The nanobody covered a mostly helical face of its target, a type II toxin-antitoxin RelE/ParE family toxin from Bacteroidota. Hydrophobic side chains from the helices and a neighboring strand lay there among polar and basic residues. All structures and outcomes were computed rather than measured, so each verdict on binding is a prediction from a modeled interface.

Target: MRYKLIIQPEVFEDIQQGIDWYNSRQKGLGKRFFNAVQHEYKTLRVNPGFQVRYDEVKCLPVKKFPYMIHYYINEESKTVVIMGVINTYLNPSIWEKRTGKIN

Starting nanobody: EVQLLESGGGLVQPGGSLRLSCAASGRASLLYNMGWFRQAPGKGREFVATIELFDGNTYYGDSVKGRFTISRDNSKNTAYLQMNSLRAEDTAVYYCAATYIAVDDPSDESEYEYWGQGTQVTVSS

Predicted complex (target, then binder):
């Protein structure tokens, strides 16, 4: 069974910010991040899980990167709506996470 | 969304060359694949070529391998198809196709979300 993926506009900014950050750390790392996100999209096409509540936002970790894909499932239309690609936590500082607005 | 505009089609003699362009507008900056399909009269749509815009990997249909080259200019959100050694059997409407999501099967037209209107290529003496 294959789901249609719909990517919300905000997600493109999420992904671009991730690409830019990883490229600033190491040349080519943004490419690896973007491809990791694409790999998780393949999982969501075939096996996104199931929707327990209509308003439930589900998460799928991005392998090798501290990011989560936030999504929900519309079973009637067989659609997975990607809502965010969000850093799980801010690094290098846990105290920044504790003192600033994150996630 | 994304709009795709093809250009560069026309009439050419056998053995000649043409270069097709497909410009993407709208939210085009994170498109993952852009490619080309073609449809000759009375036939189904045939895969020609696709390029992964971020990695640069290219894939070709068997009938065009070695003669056609797909490329991209990401600063213009544009893909190009250089068609060399053209033959009568290359006569078709060429359609640009694109998607935000990595394709599993480049030749499966259902993997592409956005389509251009097509540009006619005619190879005749």
């Amino acid at each position: 069974m294959r789901y249609k993926l719909i990517i919300q506009p905000e997600v493109f900014e999420d992904i671009q910010q991730g690409i830019d950050w990883y490229n600033s750390r190491q040349k080519g790392l943004g490419k690896r991040f973007f491809n990791a996100v694409q790999h998780e999209y393949k999982t969501l096409r075939v096996n996104p899980g199931f929707q327990v509540r209509y308003d439930e936002v589900k998460c799928l970790p991005v392998k090798k990167f501290p990011y989560m894909i936030h999504y929900y499932i519309n079973e009637e239309s067989k659609t997975v709506v990607i809502m965010g690609v969000i850093n799980t936590y801010l690094n290098p500082s846990i105290w920044e996470k504790r003192t600033g607005k994150i996630n | 969304e994304v709009q795709l505009l093809e250009s560069g089609g026309g009439l050419v003699q056998p053995g000649g060359s043409l270069r097709l362009s497909c410009a993407a507008s709208g939210r085009a900056s994170l498109l993952y694949n852009m490619g080309w399909f073609r449809q000759a009269p009375g036939k189904g749509r045939e895969f020609v070529a696709t390029i992964e815009l971020f990695d640069g990997n290219t894939y070709y249909g068997d009938s065009v391998k070695g003669r056609f080259t797909i490329s991209r200019d990401n600063s213009k959100n544009t893909a190009y198809l250089q068609m060399n050694s053209l033959r009568a059997e290359d006569t078709a409407v060429y359609y640009c196709a694109a998607t935000y999501i990595a394709v599993d099967d480049p030749s499966d037209e259902s993997e592409y979300e956005y389509w251009g209107q097509g540009t006619q290529v005619t190879v005749s003496s």

Numbering is sequential along each chain, not an antibody scheme. Each candidate was made from the template, the best design so far. Changed positions belong to the binder, and the residues they touched belong to the target.

## Candidate 1

The changes were D to S at position 55 and I to W at position 101. D55, in CDR2, had formed a salt bridge with K31 and a hydrogen bond with N35. I101, in CDR3, had nestled among L5, I7, Y41 and R45. The prediction was a far worse binder. No reliable pose emerged; lost charge pairing or crowding by tryptophan could have been responsible.

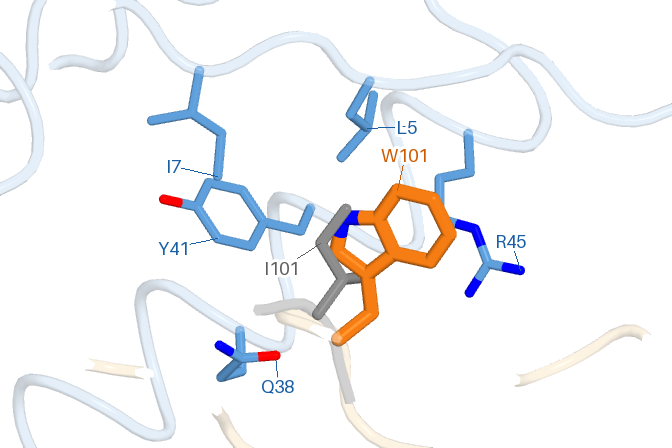
I to W at position 101 near L5, I7 and Y41, with the old side chain gray, the new orange and target residues blue. Here and below, any dashes link polar atoms that lie close in one sampled model; the text counts only contacts that most of the models share.

## Candidate 2

Y to G at position 100 accompanied E to S at position 113, both in CDR3. Y100 had rested against F12, its backbone hydrogen-bonded to Q38, while E113 had no lasting contact. The pair was a large loss for predicted binding. The pose was uncertain, perhaps because glycine removed packing and loosened the loop.

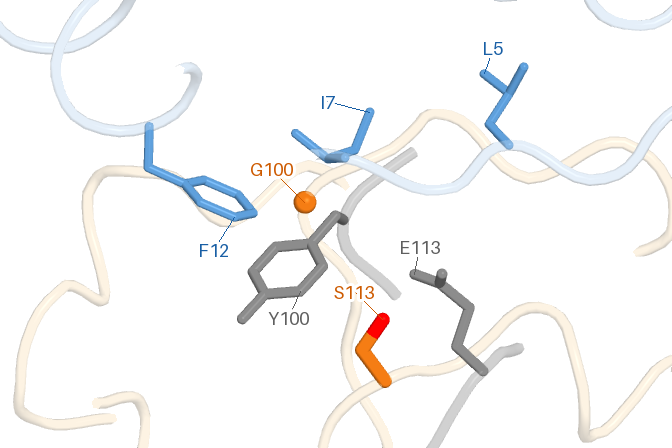
Y to G at position 100 and E to S at position 113, with target L5, I7 and F12.

## Candidate 3

This combined L to F at position 30 with F to M at position 54. L30, in CDR1, had touched F12, I15 and F34; F54, in CDR2, had covered I19, K31 and F34. Predicted affinity was lower than the template's. F30 met F12 and Q16, and M54 kept only K31 and F34. Reduced hydrophobic coverage, plus lost bonds to target N35 and R45, probably outweighed new packing against target I7 and P9.

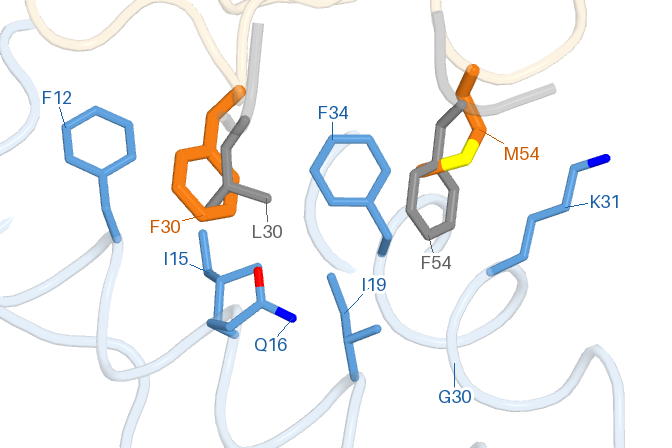
L to F at position 30 and F to M at position 54, with target F12, I19 and F34.

## Candidate 4

D to Q at position 55 altered the partner of K31 and N35, and Y to V at position 100 replaced the ring against F12. This was probably a far worse binder, the model indicated. It could not be placed reliably, possibly for want of the charge, the ring or both.

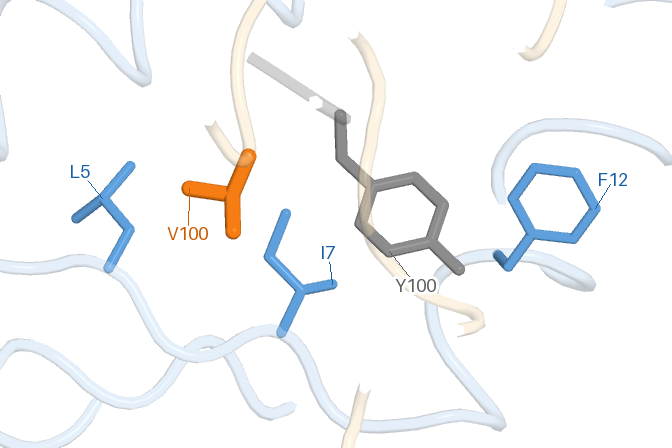
Y to V at position 100, with target L5, I7 and F12.

## Candidate 5

Y to G at position 32 replaced a CDR1 side chain that lay against F34 and Q38 and hydrogen-bonded to N35. The change was a loss for predicted binding. G32 only grazed Q38, and binder D104 lost its salt bridge to R45. The tyrosine apparently supplied useful packing along the helix.

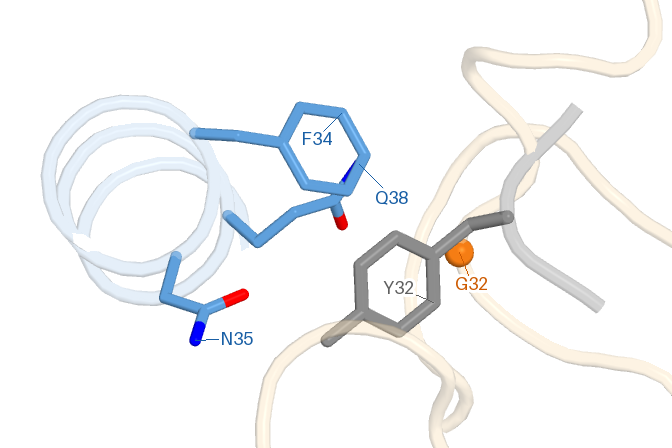
Y to G at position 32, with target F34, N35 and Q38.

## Candidate 6

The changes were Y to K at position 32, D to T at position 55 and E to S at position 113. Y32 and D55 had together engaged K31, F34, N35 and Q38; E113 had no regular partner. Computed affinity fell sharply, with no dependable pose. All three made the binder more positive, which may have suited this basic surface poorly.

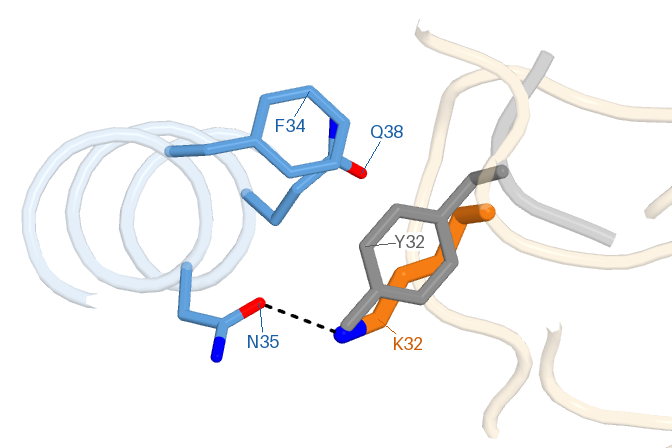
Y to K at position 32, with target F34, N35 and Q38.

## Candidate 7

Y to W at position 100 and I to M at position 101 changed neighbors that together touched L5, I7, F12, Q38, Y41 and R45. A much worse binder was predicted. W100 kept the tyrosine's contacts and added I7, but M101 held only L5 and Y41. Flexible methionine may have filled the patch less well than branched isoleucine, though neither change was isolated.

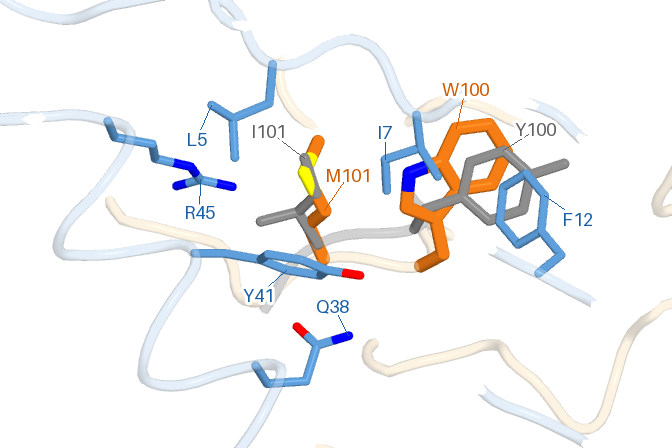
Y to W at position 100 and I to M at position 101, with target I7, F12 and Y41.

## Candidate 8

This joined Y to L at position 100, D to W at position 104 and E to T at position 113. Y100 had contacted F12 and Q38, D104 had salt-bridged K42 and R45, and E113 had touched nothing consistently. The set was a heavy loss for modeled binding. The pose was unresolved; removing an acid beside basic residues plausibly contributed.

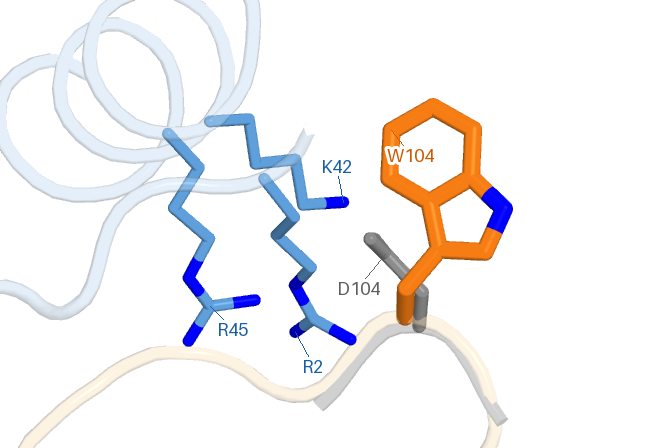
D to W at position 104, laid onto the template's pose, with target R2, K42 and R45.

## Candidate 9

Y to N at position 100, beside F12 and Q38, came with D to G at position 104, the partner of K42 and R45. Expected affinity was far below the template's. N100 retained both contacts, but G104 merely brushed R2 and R45, and binder L30 left I15. Lost salt bridges and the missing ring could both have mattered.

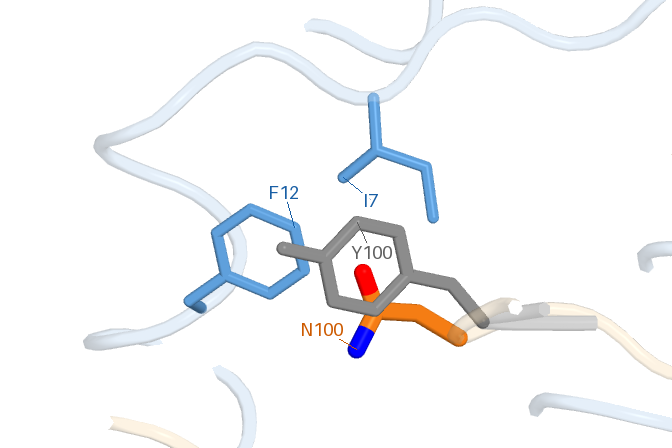
Y to N at position 100, with target I7 and F12.

## Candidate 10

The changes were F to K at position 54, D to Q at position 55 and I to T at position 101. The CDR2 pair had engaged I19, K31, F34 and N35, and I101 the patch around Y41. The model pointed to a far worse binder and gave no trustworthy pose. Lysine near target K31 and reduced hydrophobic packing were plausible causes.

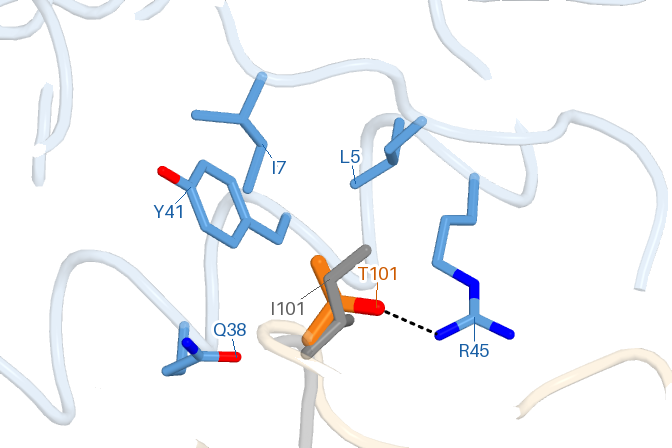
I to T at position 101, with target L5, I7 and Y41.

## Candidate 11

F to V at position 54 shrank the side chain against I19, K31 and F34. It was a gain for predicted binding, and this candidate became the template. V54 kept K31 and F34 but no longer reached I19, so the contacts did not explain the gain.

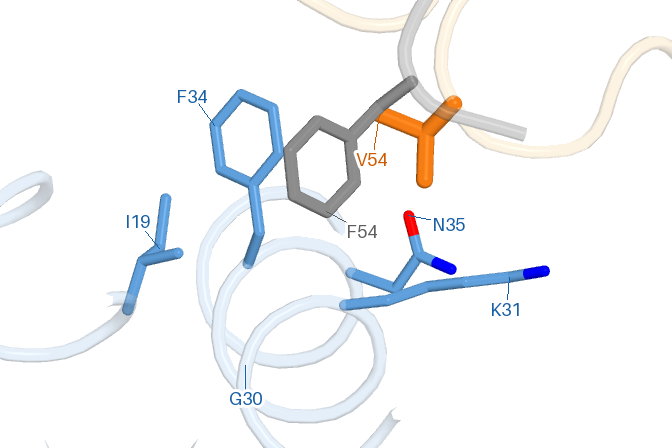
F to V at position 54, with target I19, K31 and F34.

## Candidate 12

Y to E at position 100 replaced the aromatic residue contacting F12 and Q38. Predicted affinity was lower than the new template's. E100 preserved both contacts, while binder S29 gained a hydrogen bond to Q16 and binder L30 lost I15. A carboxylate was probably a poorer neighbor for nonpolar F12.

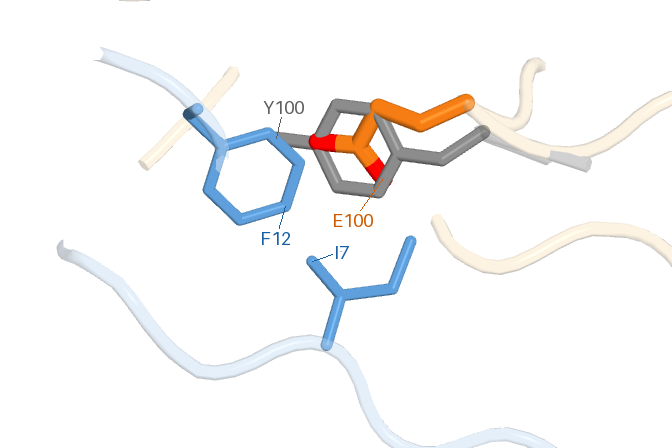
Y to E at position 100, with target I7 and F12.

## Candidate 13

Y to P at position 32 exchanged the residue touching F34, N35 and Q38. The prediction was a much poorer binder, without a settled pose. Besides removing the aromatic ring, proline may have distorted the CDR1 backbone.

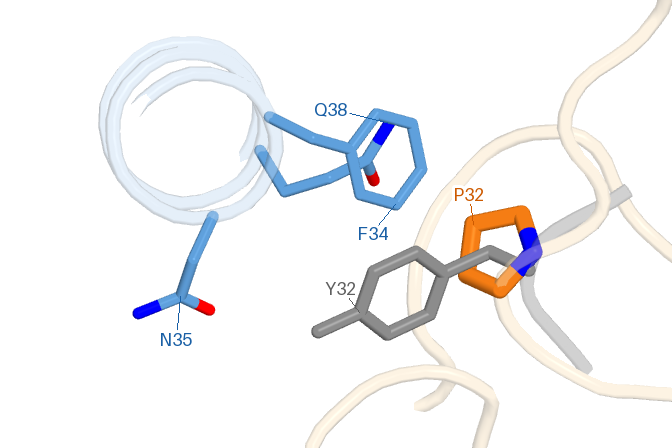
Y to P at position 32, with target F34, N35 and Q38.

## Candidate 14

D to S at position 55, alone this time, changed the partner of K31 and N35. It was a large loss for computed binding. S55 made no persistent contact, and binder L30, Y32 and A102 each lost an interaction, with F34, N35 and Q38 respectively. Aspartate seemed to anchor the surrounding interface, consistent with every earlier candidate that replaced it.

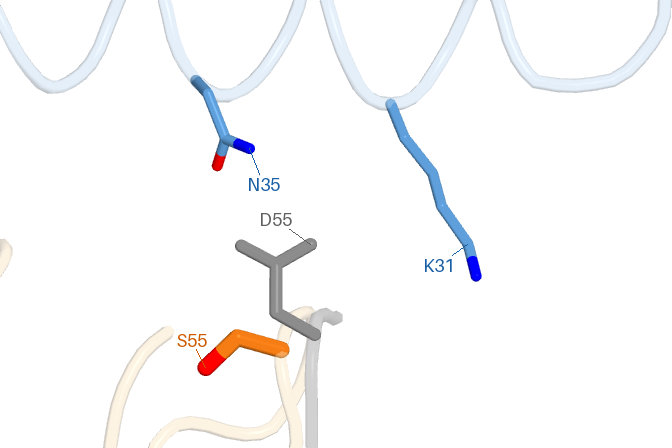
D to S at position 55, with target K31 and N35.

## Candidate 15

L to W at position 30 enlarged the residue against F12, I15 and F34. Modeled affinity was far lower. W30 kept F12 and hydrogen-bonded to Q16 but gave up I15 and F34. Like phenylalanine earlier, it was apparently too bulky for leucine's niche.

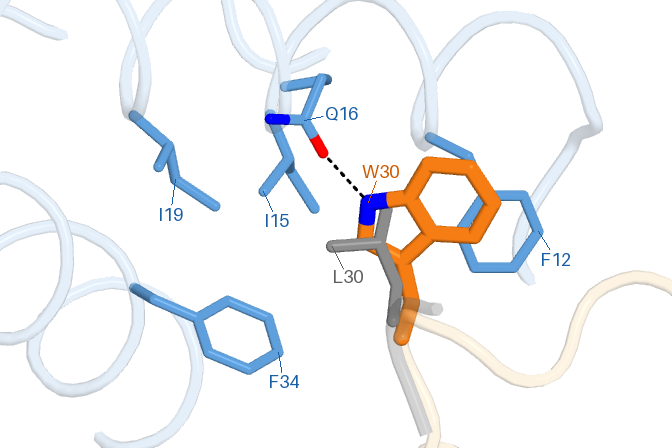
L to W at position 30, with target F12, I15, Q16 and F34.

## Candidate 16

This combined L to Y at position 30, D to Y at position 104 and E to D at position 111. In the template, L30 touched F12, I15 and F34, D104 paired with R2 and K42, and E111 with R2 and R45. A worse binder was predicted. Y30 met F12 and Q16, Y104 leaned on R2 and V46, and D111 kept both salt bridges. Additional CDR3 contacts apparently could not offset losing the leucine's packing and the charge at 104.

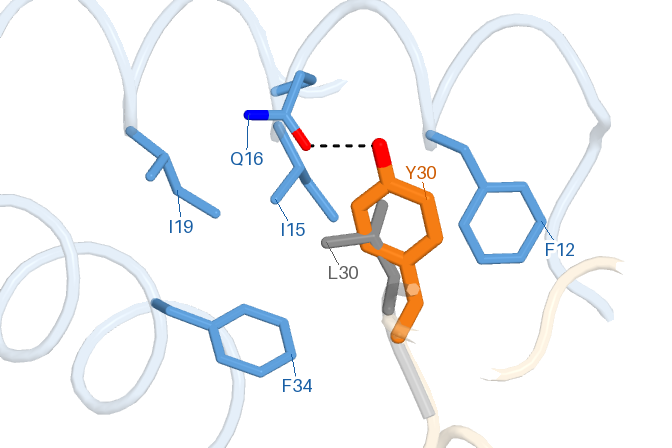
L to Y at position 30, with target F12, I15, Q16 and F34.

## Candidate 17

A to V at position 102 accompanied S to D at position 110. A102 had touched Q38 and made backbone hydrogen bonds to Q38 and R45; S110 had no stable contact. The pair was a gain for predicted binding, and both entered the template. V102 kept those interactions and also reached K42, while D110 found no partner. Either extra packing or added negative charge could have helped.

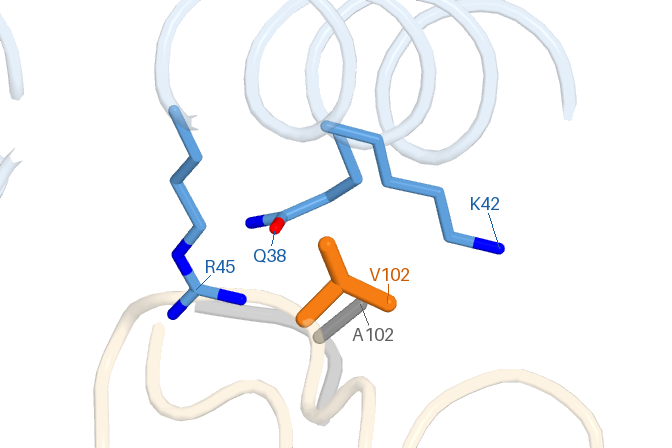
A to V at position 102, with target Q38, K42 and R45.

## Candidate 18

The changes were N to E at position 33, V to W at position 54 and V to P at position 103. N33 had no consistent contact, V54 touched K31 and F34, and V103 skimmed R45. Predicted affinity was higher, and all three were kept. W54 covered I19, K31 and F34, adding a backbone hydrogen bond to K31; E33 and P103 had no lasting partners. Binder L30, Y32 and E111 lost F34, N35 and R45 respectively. Broader packing, a stiffer CDR3 or added charge may have compensated, though valine's earlier gain argued against size alone.

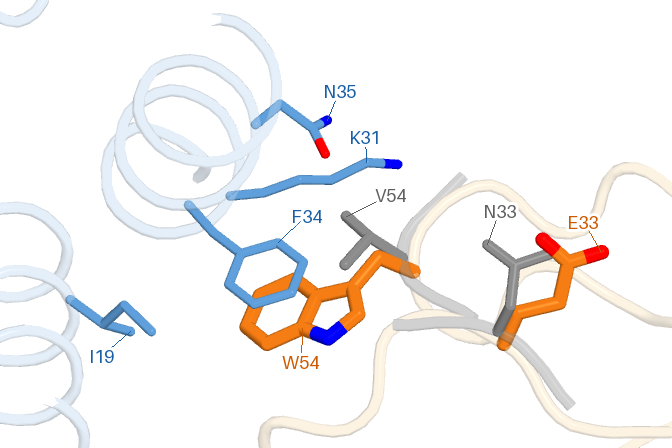
V to W at position 54 and N to E at position 33, with target I19, K31 and F34.

## The resulting design

Candidate 18 was the best overall, predicted to bind far better than the start, with a confidently modeled interface. It carried E33, W54, V102, P103 and D110.

Final nanobody: EVQLLESGGGLVQPGGSLRLSCAASGRASLLYEMGWFRQAPGKGREFVATIELWDGNTYYGDSVKGRFTISRDNSKNTAYLQMNSLRAEDTAVYYCAATYIVPDDPSDEDEYEYWGQGTQVTVSS

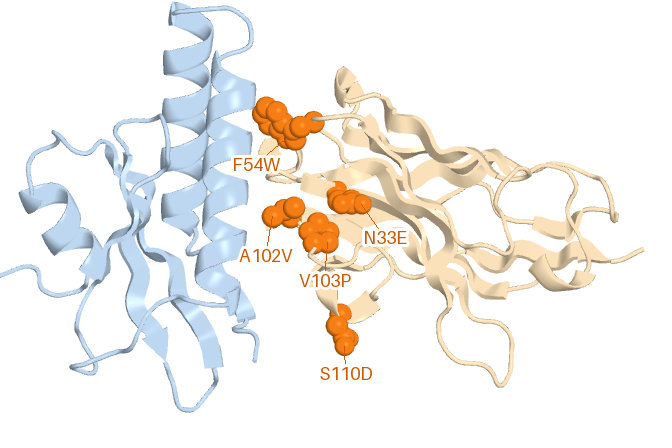
The final complex, target pale blue and binder pale orange, with side chains differing from the start as orange spheres.

The predictions favored fitted hydrophobic side chains bordered by acids. On the binder, that meant leucine at 30 against F12, tyrosines at 32 and 100, and aspartate at 55 for K31 and N35. Position 54 accepted valine or tryptophan against K31 and F34. Evidence from combined changes also favored isoleucine at 101 among L5, I7 and Y41, valine at 102 with its backbone bonds intact, and an acid at 104, which joined binder E111 in facing the target's arginines. The predictions disfavored aromatics at 30, glycine or proline at 32, replacing Y100, and stripping negative charge from beside the target's basic residues.